Nanobody design against a MoaD/ThiS family protein

The target is a MoaD/ThiS family protein from Bacillota, or possibly one domain of it.

Target sequence: MNITVKLYSVFRLEYDNYNSYNGEKGLKVDLDRNSTILDLLRMLKIDPQRVSLVRVNERIVKDYNSILSSGDTIELFPFFGGG

Starting nanobody (VHH) sequence: QVQLVESGGGPVEAGGSLRLSCAASGRFASNYNRAWFRQAPGKEREFLSVLYSRSGSPSIADSVKGRFTMSRDPAKITVYLQMNGLKPEDTAVYYCAALVAVDDEIHDNEGAYLDWGQGTQVTVSS

In silico complex, binder last:
């Protein structure tokens, strides 16, 4: 299945080190069926403890074991200001 | 995250052939797009090819097109780089790397790759 991932704030900078990342486009990612938010974070090397907010299709999702669907847009927001 | 191990490097005479292997392990081993880069002594890392995991579509750098081809096993765990018509200038350490995104604009940028193998040496003698 394919999804779009949008990285915000410091997540965008850490992923887009030498890349021309377009925040409005997001990253196209291919996942296996029954992949979860947690699976996605592991693939991106994002520590779940650094994530402040997850939205899936503009709705807040708190359960990282939630299964993703093809065509989902996932927005990842870090904690800002250290912590 | 994925662990990558290259193999199949070694000495080879000019005009010869080698097949490099990159075995992936880890929970997402078959999901990552796999690429080959190389680095000759004193030079920057050079993109050679990427194979998009879902589509099976390869992209090959112009510098090696016609001589190098990329393939994979049916389980998508191991990718191969077939190198034909080898020249002394192909002498380098060859690296396998893993890419999460499906994006034609970033696949040749080493900064887009979060996971790398340790490399395998290819030495082409004249």
């Amino acid at each position: 299945m394919n999804i779009t991932v949008k990285l915000y704030s410091v997540f965008r900078l850490e992923y887009d080190n030498y890349n021309s990342y377009n925040g409005e486009k997001g990253l196209k990612v291919d996942l296996d069926r029954n992949s979860t938010i947690l699976d996605l974070l592991r693939m991106l090397k994002i520590d779940p403890q650094r994530v402040s907010l997850v939205r899936v299709n503009e709705r807040i999702v708190k359960d990282y074991n939630s299964i993703l669907s093809s065509g989902d847009t996932i927005e990842l927001f870090p904690f800002f200001g250290g912590g | 995250q994925v662990q990558l191990v290259e193999s199949g490097g070694g000495p080879v005479e000019a005009g010869g052939s080698l097949r490099l292997s990159c075995a992936a392990s880890g929970r997402f081993a078959s999901n990552y797009n796999r690429a080959w880069f190389r680095q000759a002594p004193g030079k920057e890392r050079e993109f050679l090819s990427v194979l998009y995991s879902r589509s099976g579509s390869p992209s090959i750098a112009d510098s090696v097109k016609g001589r190098f081809t990329m393939s994979r096993d049916p389980a998508k765990i191991t990718v191969y780089l077939q190198m034909n018509g080898l020249k002394p200038e192909d002498t380098a350490v060859y690296y396998c790397a893993a890419l999460v995104a499906v994006d034609d604009e970033i696949h040749d940028n080493e900064g887009a790759y979060l996971d790398w193998g340790q490399g395998t040496q290819v030495t082409v003698s004249s």

The site on the target takes in helix residues Y15, Y18, N19, D39 and R42 to L44, strand residues N2 and L27 to L31, and loop residues S20, Y21, D32, S35 and K45. Numbering is sequential along each chain, with no antibody scheme. Nothing here is measured in the lab: all structures and effects are computed. Swaps are always in the binder, and each variant is compared with the template, the best design so far, beginning with the starting nanobody.

R27T with G111S is predicted to be harmful. In the template, R27 in CDR1 forms a salt bridge with target D39, though it also lies near the like charge of target R42, and G111 in CDR3 grazes target Y18. The variant has no reliable pose. Threonine cannot keep the salt bridge, but either swap could be responsible.

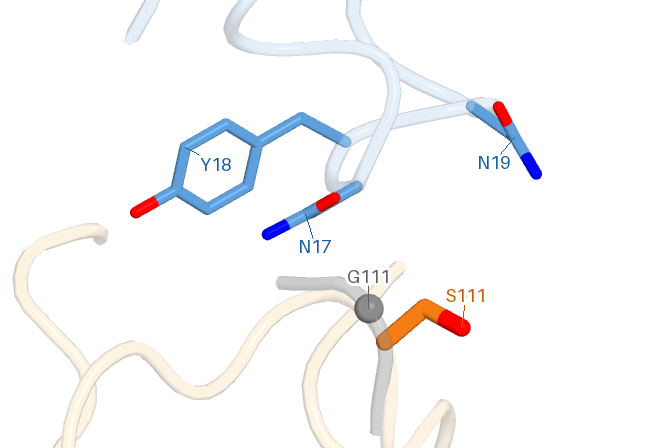
G111S beside target N17, Y18 and N19, with the old side chain in gray, the new one in orange and target residues in blue. Throughout, dashed lines are the polar contacts of just the one model drawn; the discussion ignores those that don't recur across predictions.

E105D with L114H, both in CDR3, is expected to give a weaker binder. E105 pairs with target K25, while L114 rests against target Y15, L44 and K45. The variant cannot be placed with confidence. Aspartate has less reach than glutamate, and polar histidine may suit the largely nonpolar patch less well than leucine.

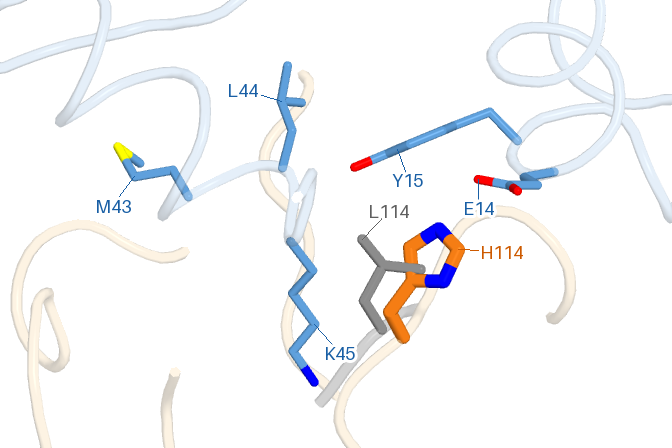
L114H with target E14, Y15, M43, L44 and K45.

Swapping Y32M in CDR1 and V102A in CDR3 is predicted to be harmful. Y32 lies against target M43 and hydrogen-bonds to its backbone, and V102 makes a backbone-to-backbone hydrogen bond with target K28. No dependable pose emerges. Methionine lacks tyrosine's hydroxyl, and alanine, though able to make the backbone bond, favors an extended chain less than valine.

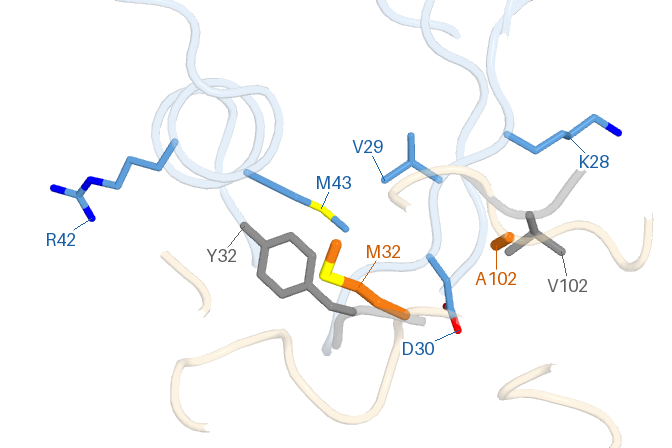
V102A and Y32M with target K28, V29, D30, R42 and M43.

The CDR3 pair I106Y and L114A is expected to make a much weaker binder. I106 has no consistent target contact in this template, whereas alanine removes most of the side chain that L114 sets against target Y15, L44 and K45. That loss is a plausible cause, but the pose is uncertain and the swaps are not separated.

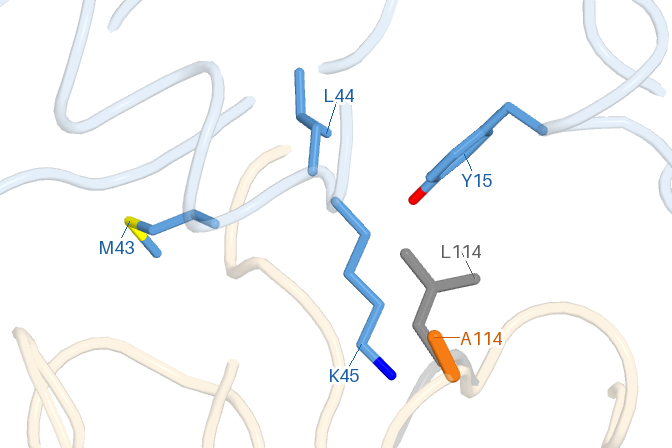
L114A, laid onto the template's pose, with target Y15, M43, L44 and K45.

Y52N with N109E is predicted to be harmful. Y52 in CDR2 makes no regular contact with the target, and N109 in CDR3 hydrogen-bonds to the backbone of target Y18. The variant's placement is unreliable. Glutamate adds a charge and cannot donate a hydrogen bond as asparagine can, which may matter here.

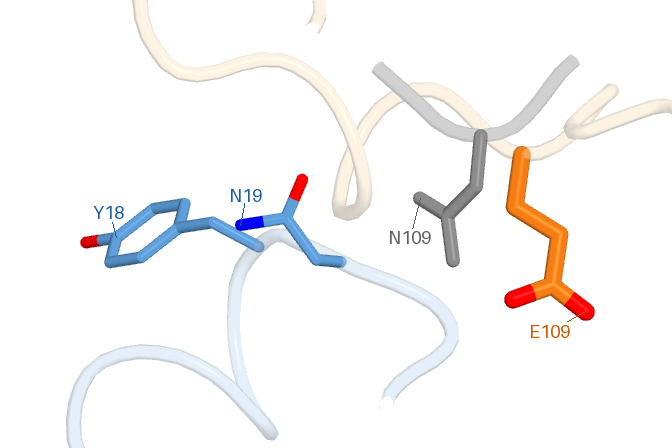
N109E with target Y18 and N19.

F28G alone is predicted to be very harmful. The ring of F28, in CDR1, lies across target D39, R42 and M43, and without it no convincing pose remains. Glycine probably costs both contact surface and loop rigidity.

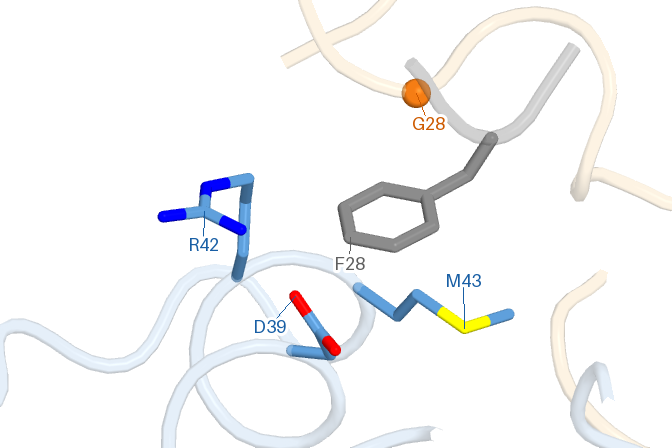
F28G with target D39, R42 and M43.

F28Q, at the same position, is expected to give a stronger binder. Where phenylalanine meets target D39, R42 and M43, glutamine sits against L31, D32 and M43 and hydrogen-bonds to S35 and the D32 backbone. Binder N31 gains contact with target D30 and L31, and binder R54 forms a salt bridge with D30. Binder Q1 and Y32 lose their hydrogen bonds to the backbone of target R42 and M43, respectively. Taken with the glycine result, this suggests that the position needs a side chain, and that an amide suits the polar surroundings better than a ring. This variant becomes the template.

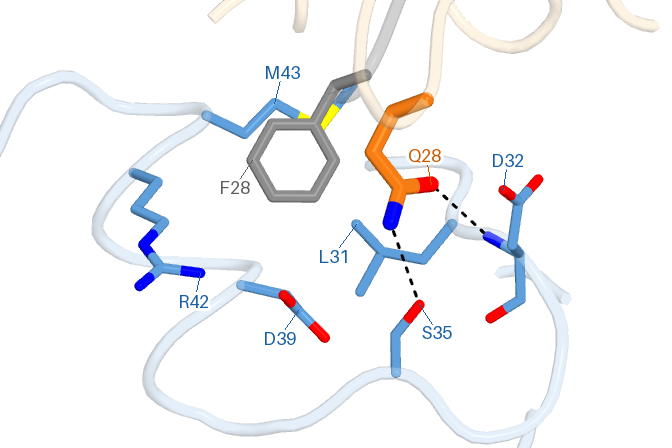
F28Q with target L31, D32, S35, D39, R42 and M43.

For V100T with D103N, both in CDR3, the prediction is a much weaker binder. V100 nestles against target V29 and M43, and D103 only brushes target K28. The variant finds no trustworthy pose. Threonine would put a hydroxyl on a nonpolar surface, while asparagine removes a negative charge near a lysine, and either could contribute.

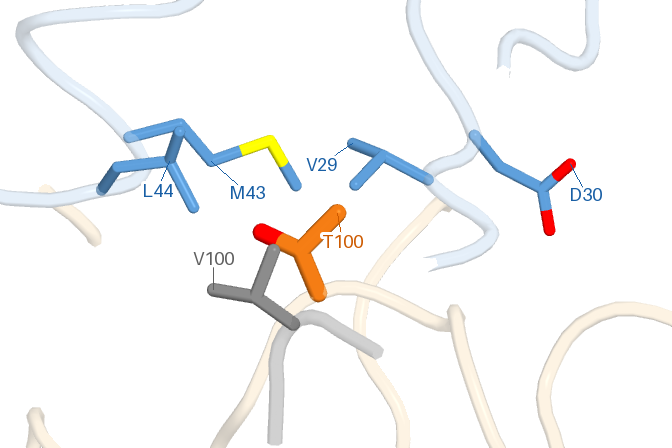
V100T, laid onto the template's pose, with target V29, D30, M43 and L44.

N31W with I106S is predicted to be very harmful. N31 in CDR1 contacts target D30 and L31 and hydrogen-bonds to D32, and in this template I106 leans on target N19 and S20. The new pose is unresolved. Tryptophan may be too bulky for the asparagine's place, and serine offers less surface than isoleucine.

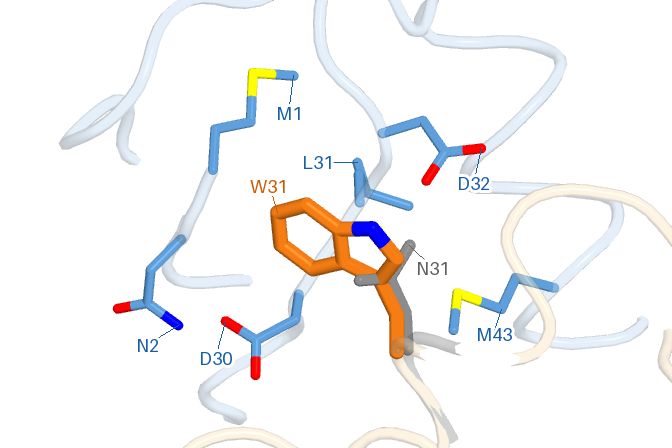
N31W, laid onto the template's pose, with target M1, N2, D30, L31, D32 and M43.

I106Y with L114A, now on the Q28 template, is again expected to be a much weaker binder, and again has no reliable pose. This time both swaps alter existing contacts: I106 with target N19 and S20, and L114 with target Y15, L44 and K45. Q28 evidently does not compensate for the pair.

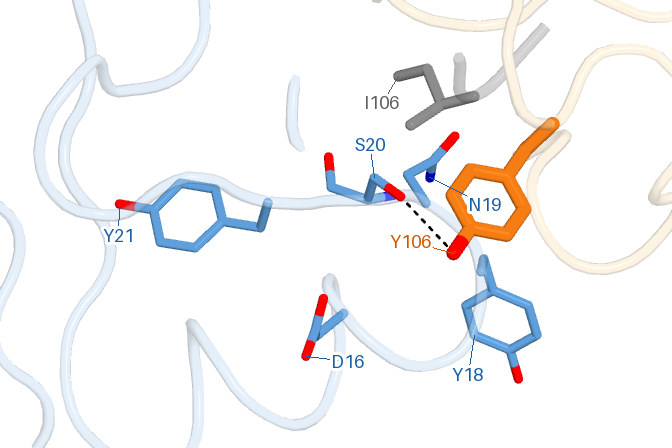
I106Y with target D16, Y18, N19, S20 and Y21.

V100Y by itself is predicted to be very harmful. Valine fits against target V29 and M43, and with tyrosine the binder cannot be confidently placed. Together with the threonine variant, this suggests a spot suited to a small, nonpolar side chain.

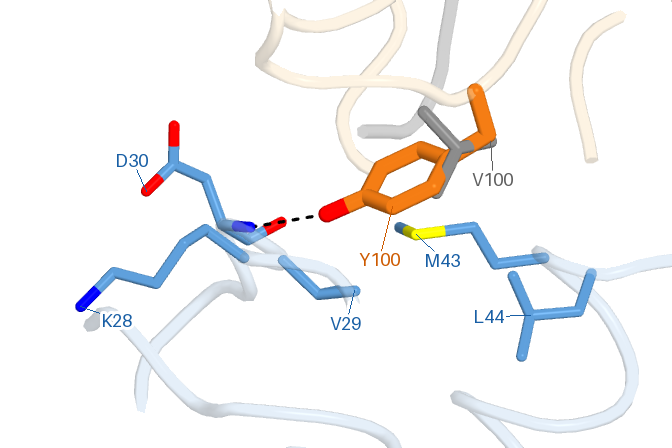
V100Y with target K28, V29, D30, M43 and L44.

Combining Q28K with A112M is expected to give a much weaker binder. Q28 hydrogen-bonds to target S35 and the D32 backbone, while A112 in CDR3 lightly touches target Y18 and N19. The variant's pose is uncertain. Lysine cannot reproduce an amide's ability to both donate and accept hydrogen bonds, and methionine may crowd the target helix.

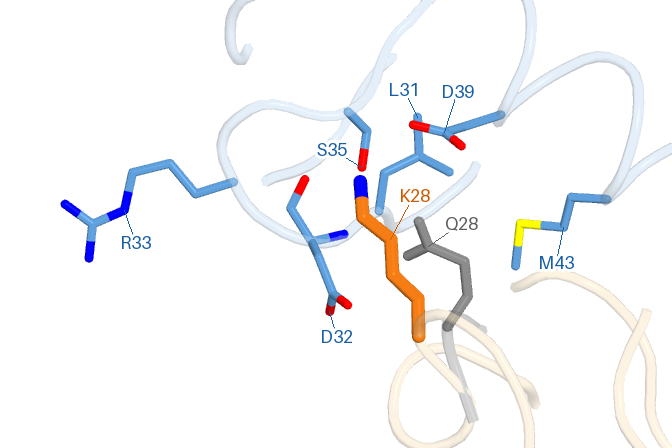
Q28K, laid onto the template's pose, with target L31, D32, R33, S35, D39 and M43.

H107R with A112S, both in CDR3, is predicted to be very helpful. H107 has no lasting target contact, but arginine hydrogen-bonds to the backbone of target N19 and S20. Where A112 only skims the target, serine rests on N19 and bonds to the Y18 backbone through both its side chain and its own backbone. Binder V102 also gains contact with target V29. A long donor and a small one seem to suit this exposed stretch of backbone, though neither swap can be credited alone. Both are carried into the new template.

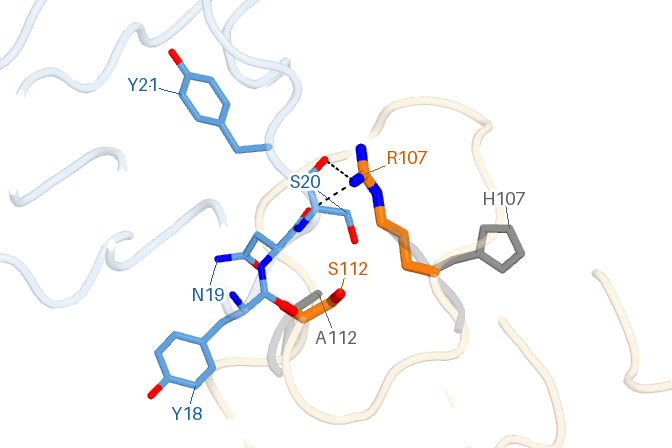
A112S and H107R with target Y18, N19, S20 and Y21.

L114F is expected to make a much weaker binder. Leucine contacts target Y15, L44 and K45, but phenylalanine keeps only K45. Binder V102 also loses its backbone bond with target K28 and its contacts with V29 and D30. New hydrogen bonds, from the binder Q28 backbone to target D32 and from binder R54 to the target K28 backbone, do not offset this. The ring seems to fit poorly and unsettle CDR3, in keeping with a preference for leucine over histidine and alanine too.

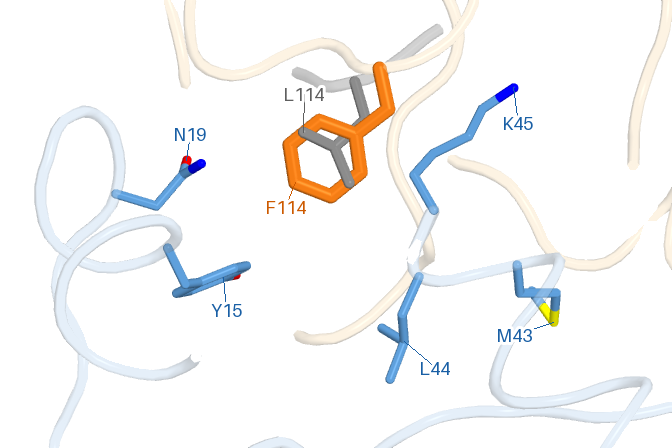
L114F with target Y15, N19, M43, L44 and K45.

Y52N on its own is predicted to be harmless, with about the same result as the template, which stays unchanged. Neither residue makes steady contact with the target. This points to N109E as the likelier problem in the earlier pair, although the template has since changed.

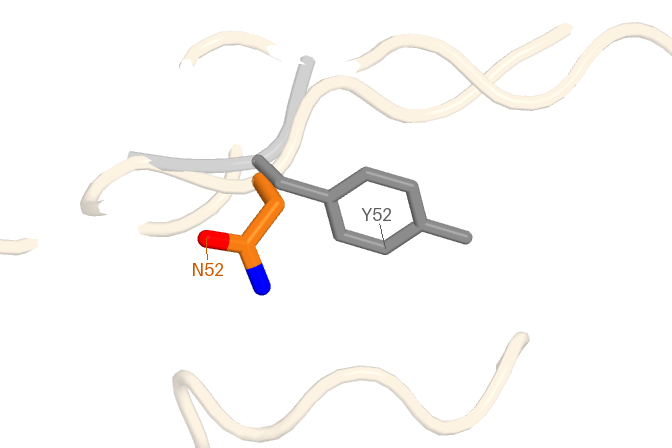
Y52N, with no target residue close enough to be drawn.

A101Q with Y113W, both in CDR3, is predicted to be very harmful. A101 grazes target L27 and K28, and glutamine adds only faint contact with Y15 and N19. Y113 just reaches target N19, whereas tryptophan presses against Y15, Y18 and L44. The pose shifts: binder V100 trades target V29 for L44, and binder V102 loses its backbone bond and side-chain contact with target K28. The Q28 and R54 hydrogen bonds seen with L114F reappear. The added bulk seems to pull CDR3 off the target strand.

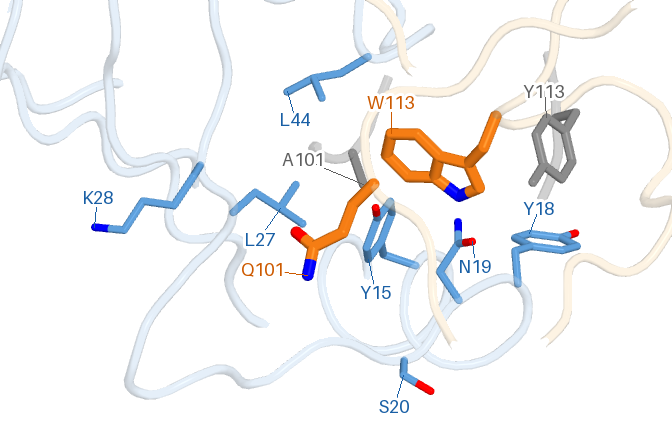
Y113W and A101Q with target Y15, Y18, N19, S20, L27, K28 and L44, the old binder laid onto the new pose.

The best design overall carries F28Q, H107R and A112S. It is expected to be a much stronger binder than the starting nanobody, and its predicted interface is moderately confident.

Final sequence: QVQLVESGGGPVEAGGSLRLSCAASGRQASNYNRAWFRQAPGKEREFLSVLYSRSGSPSIADSVKGRFTMSRDPAKITVYLQMNGLKPEDTAVYYCAALVAVDDEIRDNEGSYLDWGQGTQVTVSS

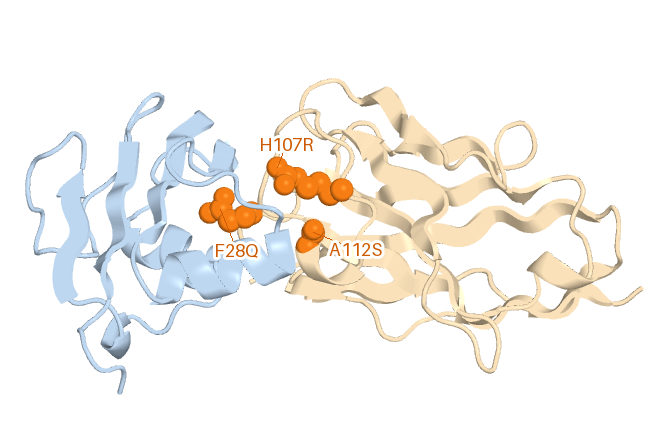
The final complex, with the target in pale blue, the binder in pale orange and side chains that differ from the start as orange spheres.

The predictions favor a binder with compact nonpolar contacts flanked by hydrogen bonds. Binder V100 suits target V29 and M43, leucine at 114 suits target Y15, L44 and K45, and V102 holds the target strand through the K28 backbone. On one side, an amide at binder position 28 reaches target D32 and S35, supported by binder N31 on target D32 and binder Y32 on target M43. On the other, the R107 and S112 pair bonds to the target backbone from Y18 to S20. Binder R27, R54 and D115 form salt bridges with target D39, D30 and K45, respectively, though none is tested in isolation. Binder position 52 tolerates asparagine.

The predictions disfavor glycine at binder position 28, tyrosine at 100 and phenylalanine at 114. Less certainly, because the evidence comes from paired swaps, they argue against polar residues at 100, small or polar ones at 114, and extra bulk that draws CDR3 away from target K28.